# Varying a minibinder against an Arthrobacter transcription initiation protein

The target is a transcription initiation protein from Arthrobacter, or possibly one domain of it.

Target sequence: MDEFVILLPDDEAAWERLGPAGQEAVYEQHREFARRLEEGGHVLAGGAELDPPRTAKTVRRVAGRTIVSDGPPTDAAEQLSGFYLVQTADPEGLVQACSLLAAGSPVEIRRVARHDTD

Starting binder, 66 residues: SPGDGDEAKKARRWALMAVYVMEAITPSKGALEEAIRTLKHALEKTKDEDFKKFAREKIAKLEAML

Modelled complex:
């Protein structure tokens, strides 16, 4: 099986604007996503929610000097709220299941490179 | 919930997500243990008493499945 990371977008203001009924719909989308993973023989190997982007540290080397700053490396970068880690022999089926998570903002799916060793 | 900061709000959100996901799959022992840890973490962070009641009920249910 190959392993994929699924990157979930962050928009706390949009989350709060959904209200209770809209937030419940997001939880149900994730429940249905999990059902489709199981039905498709995909293995949910992990996942986590991330702290807000302002809590991040960014480390750079500039002229041989290490510079550490608060926040993500670029002001224009897409912010992330979390991720799933999924193992599958059927990547196209996984992509279809991820459509449930993309109702508001796009969801990125990226293969973990080390699976090519076998 | 009044008094919950960003850390507690996110912990509650992730705990709810974990419950919804666990209810949709046939969880392994490891997945159950991770979901329980996530719920317990949210219990430690939140001041929301309705959520605490919910979380304790779900922890008991998940622990019974171990």
């Amino acid at each position: 099986m190959d392993e994929f990371v699924i990157l979930l977008p962050d928009d706390e203001a949009a989350w709060e604007r959904l209200g209770p009924a809209g937030q419940e719909a997001v939880y149900e989308q994730h429940r249905e996503f999990a059902r489709r993973l199981e039905e498709g023989g995909h293995v949910l190997a992990g996942g986590a929610e991330l702290d807000p982007p302002r809590t991040a540290k960014t480390v750079r080397r500039v002229a041989g000097r290490t510079i550490v700053s608060d926040g993500p490396p670029t002001d224009a970068a897409e912010q992330l709220s979390g991720f799933y880690l999924v193992q599958t022999a059927d990547p196209e089926g996984l992509v279809q299941a991820c459509s449930l998570l993309a109702a508001g903002s796009p969801v990125e799916i990226r293969r973990v490179a080390r699976h090519d060793t076998d | 919930s009044p008094g919950d900061g960003d850390e507690a709000k996110k912990a509650r959100r992730w705990a709810l997500m974990a419950v919804y996901v666990m209810e949709a799959i046939t969880p392994s022992k490891g997945a159950l243990e991770e979901a329980i840890r996530t719920l317990k973490h949210a219990l430690e962070k939140t001041k929301d008493e309705d959520f605490k009641k919910f979380a304790r009920e779900k922890i008991a249910k998940l622990e019974a499945m171990l």

All structures and outcomes here are computed predictions, not measurements.

The starting design lays its first helix across the target. At one end, binder Lys10, Arg13 and Trp14 meet an acidic region around target Glu12 and Glu49. Midway, binder Leu16, Met17 and Tyr20 gather around Tyr27 on a target helix. Farther along, binder Glu23 pairs with target Arg31, binder Val21, Ala24 and Ile25 cover target Ala34, and binder Thr26 hydrogen-bonds to target Glu38.

Every substitution is in the binder, and each variant is compared with the parent, the best design so far.

## 1. p.Arg13Ile and p.Trp14Tyr

Binder Arg13 forms a salt bridge with target Glu12 and lies against target Trp15 and Tyr27, while binder Trp14 rests on target Glu49. Given p.Arg13Ile and p.Trp14Tyr, the binder will likely bind far worse.

No reliable placement emerges, and the parent stays. Lost charge or a smaller ring could be responsible.

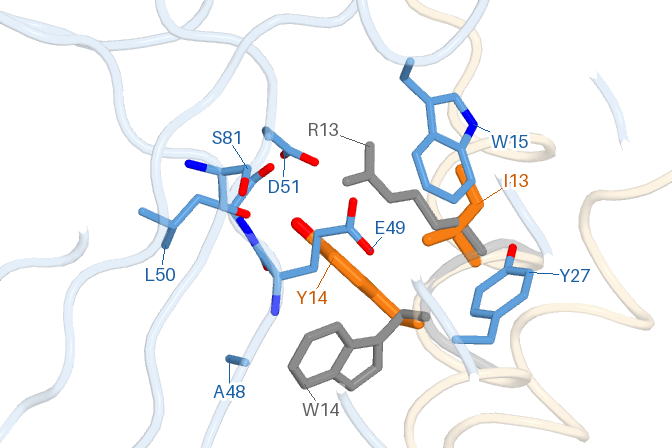
p.Arg13Ile and p.Trp14Tyr overlaid on the parent's pose near target Trp15 and Glu49, with old side chains gray, new ones orange and target residues blue. Here and below, any dashes link polar atoms that lie close in one sampled model; the discussion ignores those that don't recur across predictions.

## 2. p.Leu16Phe and p.Met17Ile

Binder Leu16 touches target Tyr27, and binder Met17 touches target Tyr27 and His30. Introduced together, p.Leu16Phe and p.Met17Ile give a greatly improved predicted affinity, and both are carried forward.

The new residues keep the same partners, and binder Tyr20 gains contact with target Glu28. An aromatic ring and a less flexible side chain may fit better around target Tyr27, though neither can be credited alone.

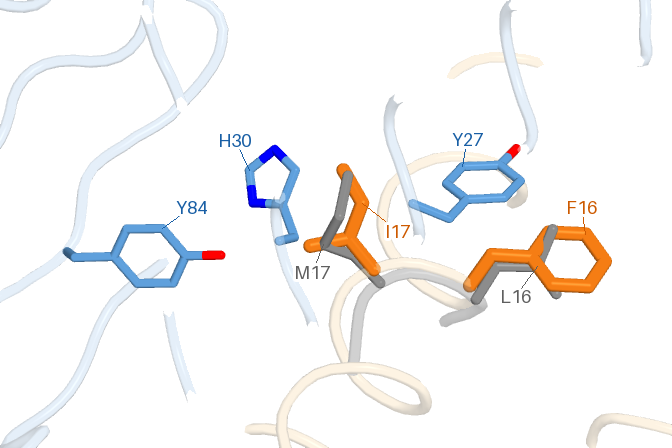
p.Leu16Phe and p.Met17Ile beside target Tyr27, His30 and Tyr84.

## 3. p.Tyr20Phe

Binder Tyr20 hydrogen-bonds to target Glu24 and lies along target Glu24, Tyr27, Glu28 and Arg31. Modelling suggests that p.Tyr20Phe leaves affinity far lower, so the parent stands.

Phenylalanine retains only target Tyr27 and Arg31, and binder Arg13 loses a salt bridge to target Asp10. Since only a hydroxyl is removed, its hydrogen bond probably anchors the ring.

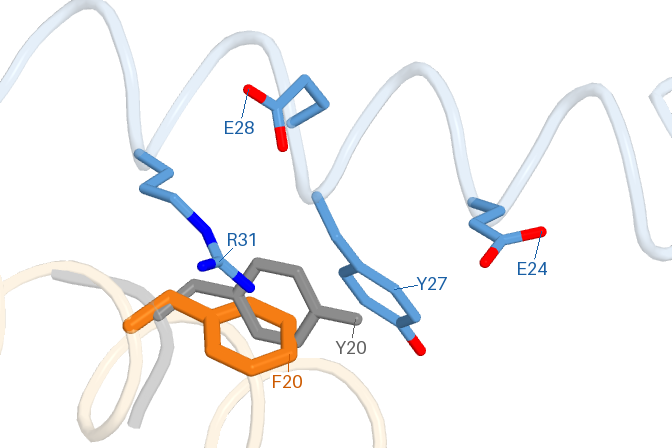
p.Tyr20Phe beside target Glu24, Tyr27, Glu28 and Arg31.

## 4. p.Lys10Arg and p.Val21Ala

Binder Lys10 pairs with target Asp10, bonds to the target's Leu50 backbone and touches its Pro52 and Ser81. Binder Val21 contacts target His30 and Ala34. With p.Lys10Arg and p.Val21Ala, predicted binding is about the same, and neither is kept.

Arginine adds salt bridges to target Glu12 and Glu49, but alanine only grazes the surface, and binder Thr26 loses a hydrogen bond to target Glu38. Gains and losses may cancel.

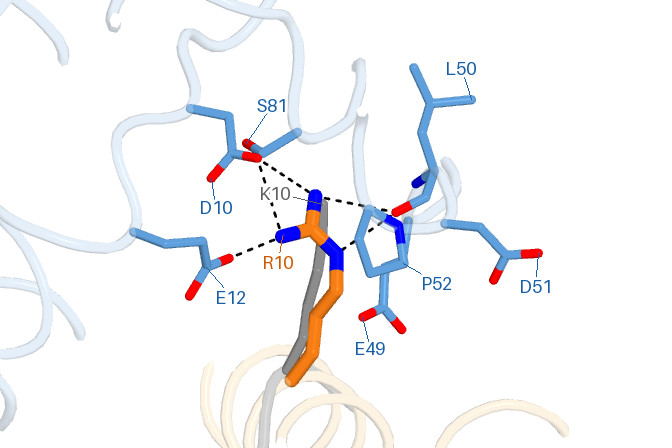
p.Lys10Arg among target Asp10, Glu12 and Glu49.

## 5. p.Ile17Tyr

Binder Ile17 sits against target Tyr27 and His30. Introducing p.Ile17Tyr severely compromises predicted affinity, so isoleucine stays.

The variant cannot be placed with confidence. A site that accepts methionine and isoleucine may lack room for a rigid ring with a polar tip.

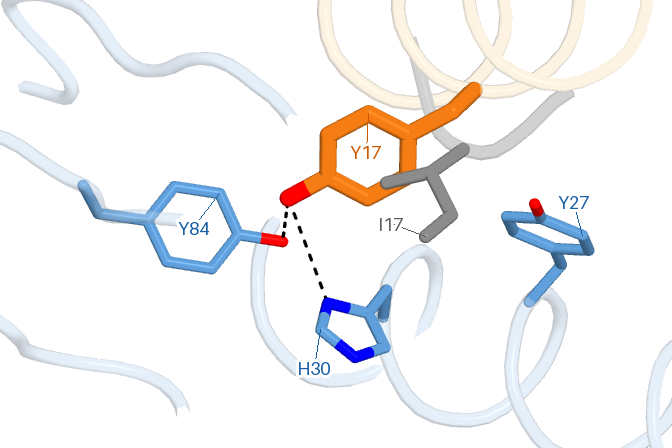
p.Ile17Tyr near target Tyr27, His30 and Tyr84.

## 6. p.Ala24Ser

At the end of the first helix, binder Ala24 nestles among target Arg31, Ala34 and Arg35. The model suggests that p.Ala24Ser leaves affinity much lower, and it is dropped.

Serine touches only target Ala34, and binder Lys10 and Tyr20 also lose packing. A hydroxyl is probably costly in this snug spot, where it may shed water without finding a partner.

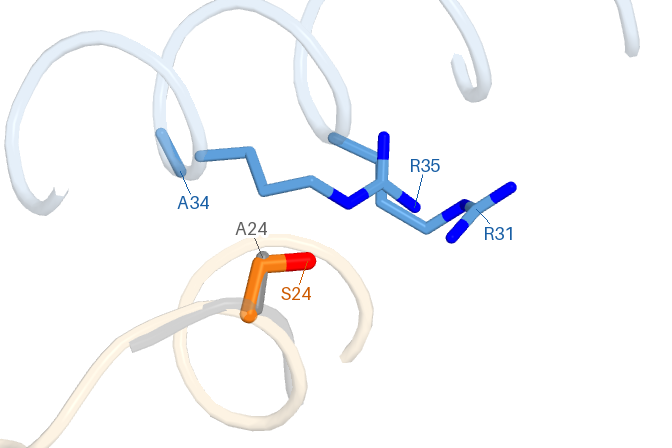
p.Ala24Ser facing target Arg31, Ala34 and Arg35.

## 7. p.Trp14His and p.Met22Trp

In the parent's first helix, Trp14 covers target Leu8, Glu49, Ser81 and Gly82, while binder Met22 brushes target Leu44. Given p.Trp14His and p.Met22Trp, the binder is expected to bind far worse. Neither is retained.

The bound arrangement is uncertain. Histidine may cover the target's strands poorly, or the new tryptophan may crowd the interface.

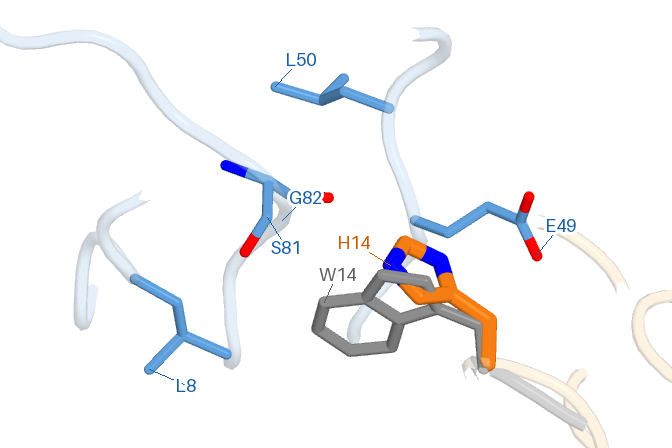
p.Trp14His overlaid on the parent's pose near target Leu8, Glu49 and Ser81.

## 8. p.Tyr20Val

Binder Tyr20 spans the target helix from Glu24 to Arg31. Introducing p.Tyr20Val lowers predicted affinity, and the parent is unchanged.

Valine reaches only target Arg31. It appears too short to replace the ring's packing, and its side chain cannot hydrogen-bond.

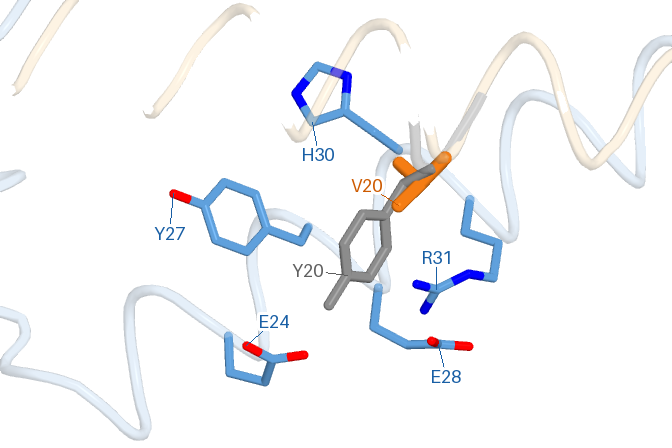
p.Tyr20Val beside target Glu24, Tyr27 and Arg31.

## 9. p.Ile25Lys

In the loop after the first helix, binder Ile25 leans on target Ala34 and Glu38. Modelling puts affinity far lower with p.Ile25Lys, which is set aside.

No dependable complex results. Despite the nearby glutamate, nonpolar packing may matter more here than an opposite charge.

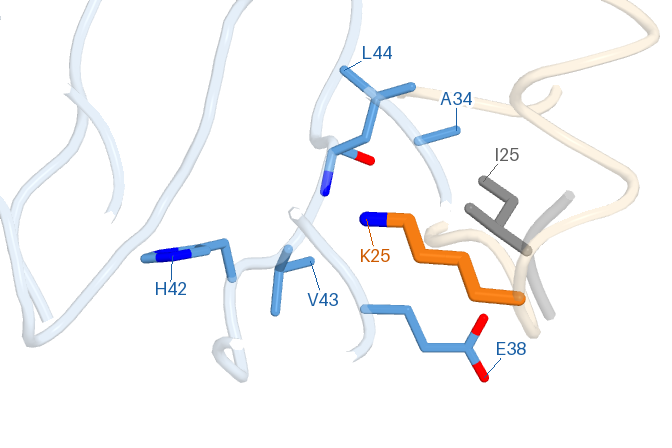
p.Ile25Lys near target Ala34, Glu38 and Leu44.

## 10. p.His41Arg

On the second helix, binder His41 skims target Glu49 and Asp51. With p.His41Arg, the binder is predicted to bind about as well as before, so histidine remains.

Arginine forms a salt bridge with target Glu49. At an interface's edge, such a pair may only repay the cost of displacing water.

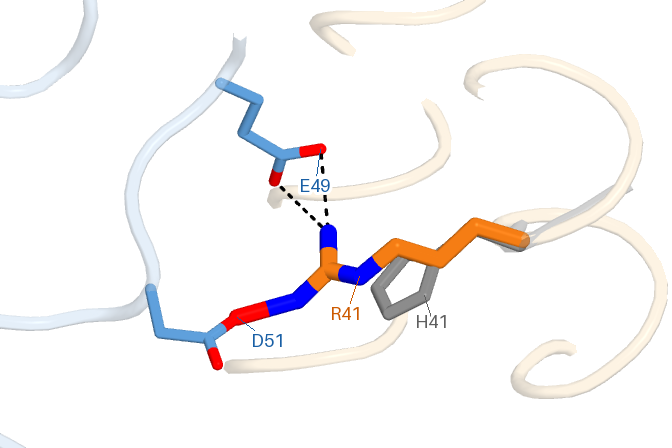
p.His41Arg beside target Glu49 and Asp51.

## 11. p.Tyr20Asp

Binder Tyr20 touches target Tyr27, the acidic Glu24 and Glu28, and the basic Arg31. Introducing p.Tyr20Asp sharply reduces computed affinity, and tyrosine stays.

Aspartate pairs with target Arg31 but gives up the other partners. The salt bridge apparently cannot replace the ring and hydroxyl, and the glutamates may repel the new charge.

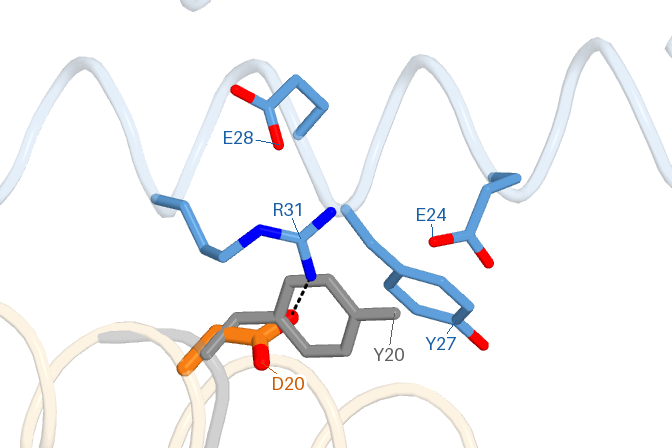
p.Tyr20Asp beside target Glu24, Glu28 and Arg31.

## 12. p.Arg13Leu

In this parent, Arg13 pairs with target Asp10 and rests on target Trp15. The model suggests that p.Arg13Leu leaves affinity far lower, so it is discarded.

No trustworthy pose is found. With position 13 now changed alone, a plausible reading is that this acidic region favors a long, positive side chain.

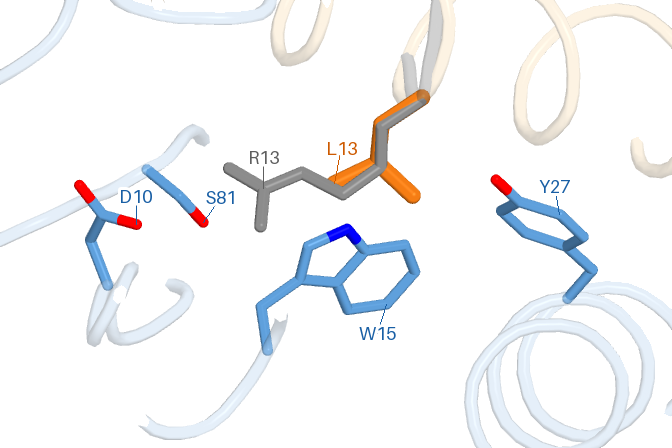
p.Arg13Leu overlaid on the parent's pose near target Asp10 and Trp15.

## 13. p.Arg13Lys and p.His41Gln

Binder Arg13 engages target Asp10 and Trp15, while binder His41 scarcely reaches target Glu49 and Asp51. Given p.Arg13Lys and p.His41Gln, the binder is expected to bind much as before. The parent stands.

Lysine keeps target Trp15 without the salt bridge, and glutamine has no lasting partner. That particular bridge seems dispensable when the positive charge remains.

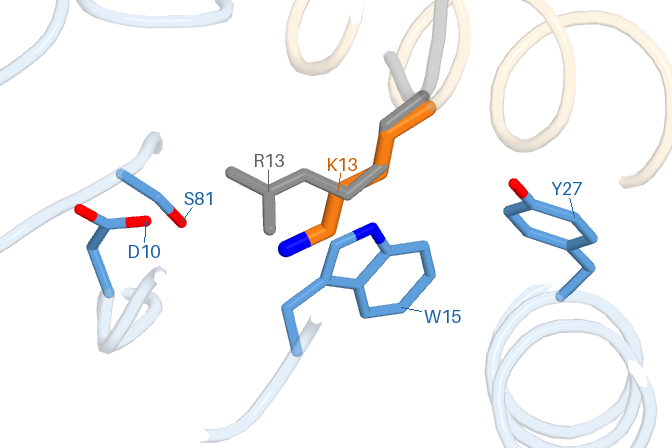
p.Arg13Lys near target Asp10 and Trp15.

## 14. p.Asp6Pro and p.Arg13Lys

Early in the first helix, binder Asp6 pairs with target Arg54 but lies near the like-charged target Glu12. Binder Arg13 contacts target Asp10 and Trp15. Together, p.Asp6Pro and p.Arg13Lys improve predicted affinity, and both enter the parent.

Proline makes no stable target contact, and lysine rests on target Trp15. Proline may relieve repulsion or steady the helix's first turn. Variant 13 hints that lysine contributes little, but neither substitution is tested alone.

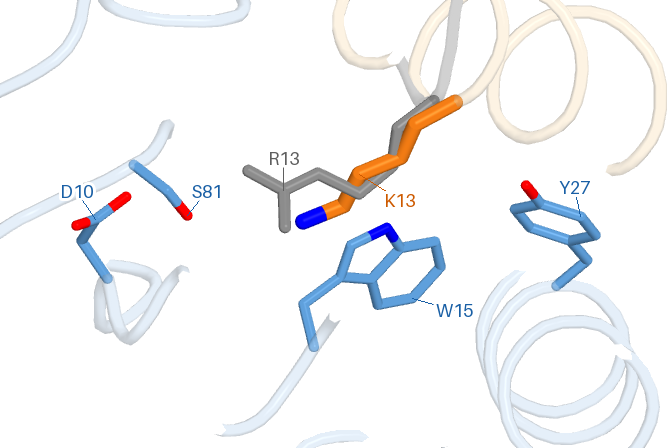
p.Arg13Lys with target Asp10, Trp15, Tyr27 and Ser81.

## 15. p.Lys13Ala and p.Ile25Leu

Binder Lys13 touches target Trp15, and binder Ile25 touches target Ala34 and Glu38. Modelling suggests that p.Lys13Ala with p.Ile25Leu leaves affinity far lower. Both are dropped.

The binder's position is unresolved. Losing the long, positive side chain fits earlier results, though leucine's different branching could also matter.

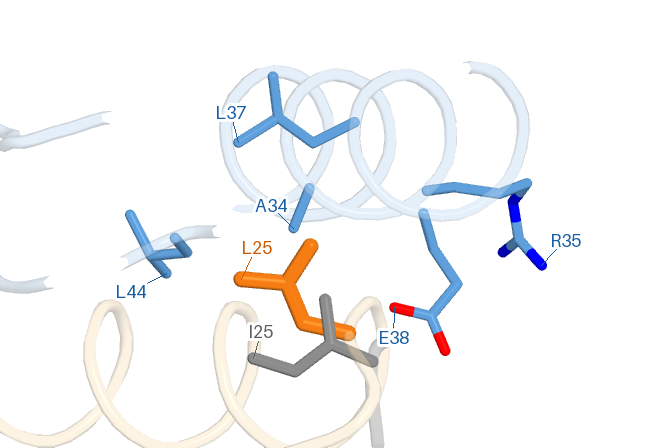
p.Ile25Leu overlaid on the parent's pose near target Ala34, Glu38 and Leu44.

## 16. p.Lys13Trp and p.Tyr20Asp

Binder Lys13 lies on target Trp15, while binder Tyr20 bonds to target Glu24 and lines its helix. Given p.Lys13Trp and p.Tyr20Asp, the binder is predicted to bind far worse, and the parent stays.

There is no reliable pose to inspect. Aspartate alone is damaging in variant 11, so tryptophan's share is unknown.

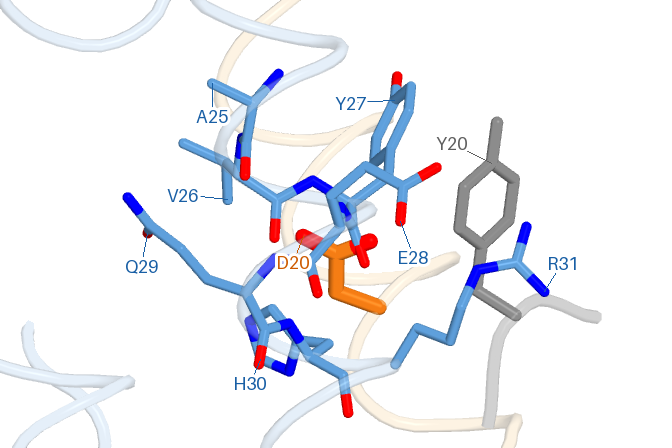
p.Tyr20Asp overlaid on the parent's pose near target Tyr27, Glu28 and Arg31.

## 17. p.Ser28Asn

Binder Ser28, in the loop between the first two helices, has no consistent target partner. Introducing p.Ser28Asn improves predicted affinity, making this the new parent.

Asparagine hydrogen-bonds to the backbone of target Leu44. Binder Glu34 gains contact with target Gly47, while binder Ile25 leaves target Glu38. The longer side chain probably tethers the loop to the target strand.

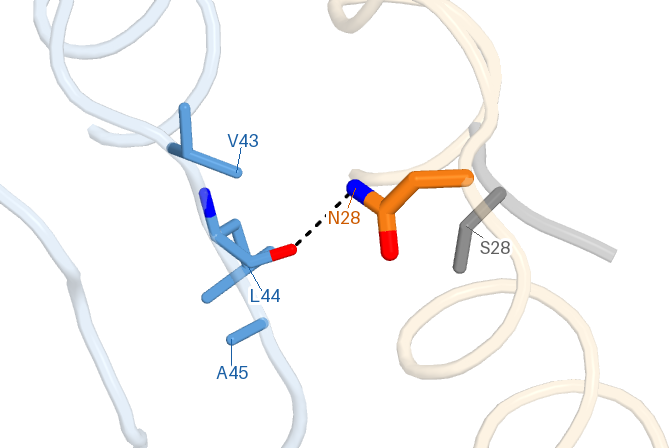
p.Ser28Asn beside target Val43, Leu44 and Ala45.

## 18. p.Glu34Trp

On the second helix, binder Glu34 rests on target Gly47 and Ala48. The model suggests that p.Glu34Trp leaves affinity higher, and it is kept.

Tryptophan spreads across target Leu44, Gly46, Gly47 and Tyr84. Binder Ala31 also meets target Leu44, and binder Arg37 bonds to the target's Gly47 backbone. Lacking side chains, the glycines likely offer a flat bed for the ring.

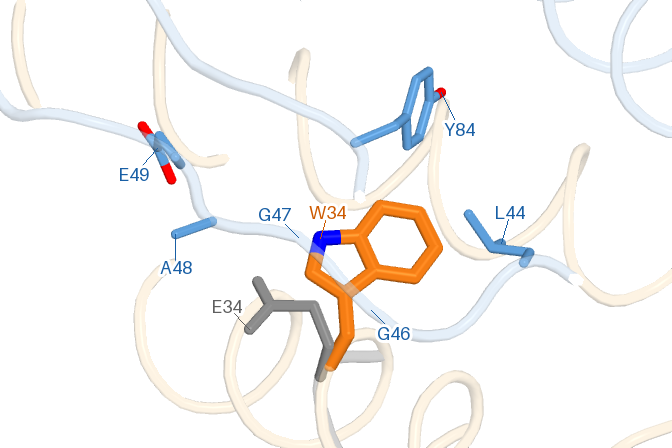
p.Glu34Trp over target Leu44, Gly46, Gly47 and Tyr84.

## The resulting design

Variant 18 is the best overall: SPGDGPEAKKARKWAFIAVYVMEAITPNKGALEWAIRTLKHALEKTKDEDFKKFAREKIAKLEAML

It carries p.Asp6Pro, p.Arg13Lys, p.Leu16Phe, p.Met17Ile, p.Ser28Asn and p.Glu34Trp. Its interface is modelled with confidence, and it is predicted to bind far better than the start.

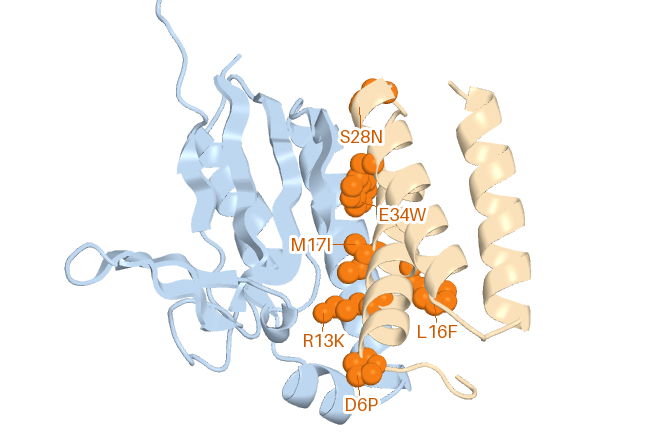
The final complex, with the target pale blue, the binder pale orange and side chains that differ from the start as orange spheres.

## What this target wants

On the binder's first helix, the predictions favor Tyr20, whose ring lines the target helix and whose hydroxyl reaches target Glu24. They favor binder Phe16 and Ile17 as a pair around target Tyr27, a small nonpolar residue at 24, and lysine or arginine at 10 and 13, facing the acidic region. Binder Trp14 covers the target's strands, though it is never varied alone.

Beyond that helix, they favor nonpolar binder Ile25, a hydrogen-bonding Asn28 in the loop, and a broad aromatic at 34 over the target's glycines.

They disfavor phenylalanine, valine or aspartate at binder position 20, nonpolar residues at 13, tyrosine at 17, serine at 24 and lysine at 25. Variants that add salt bridges bring no predicted gain, so close packing and well-placed hydrogen bonds look more useful than extra charge pairs.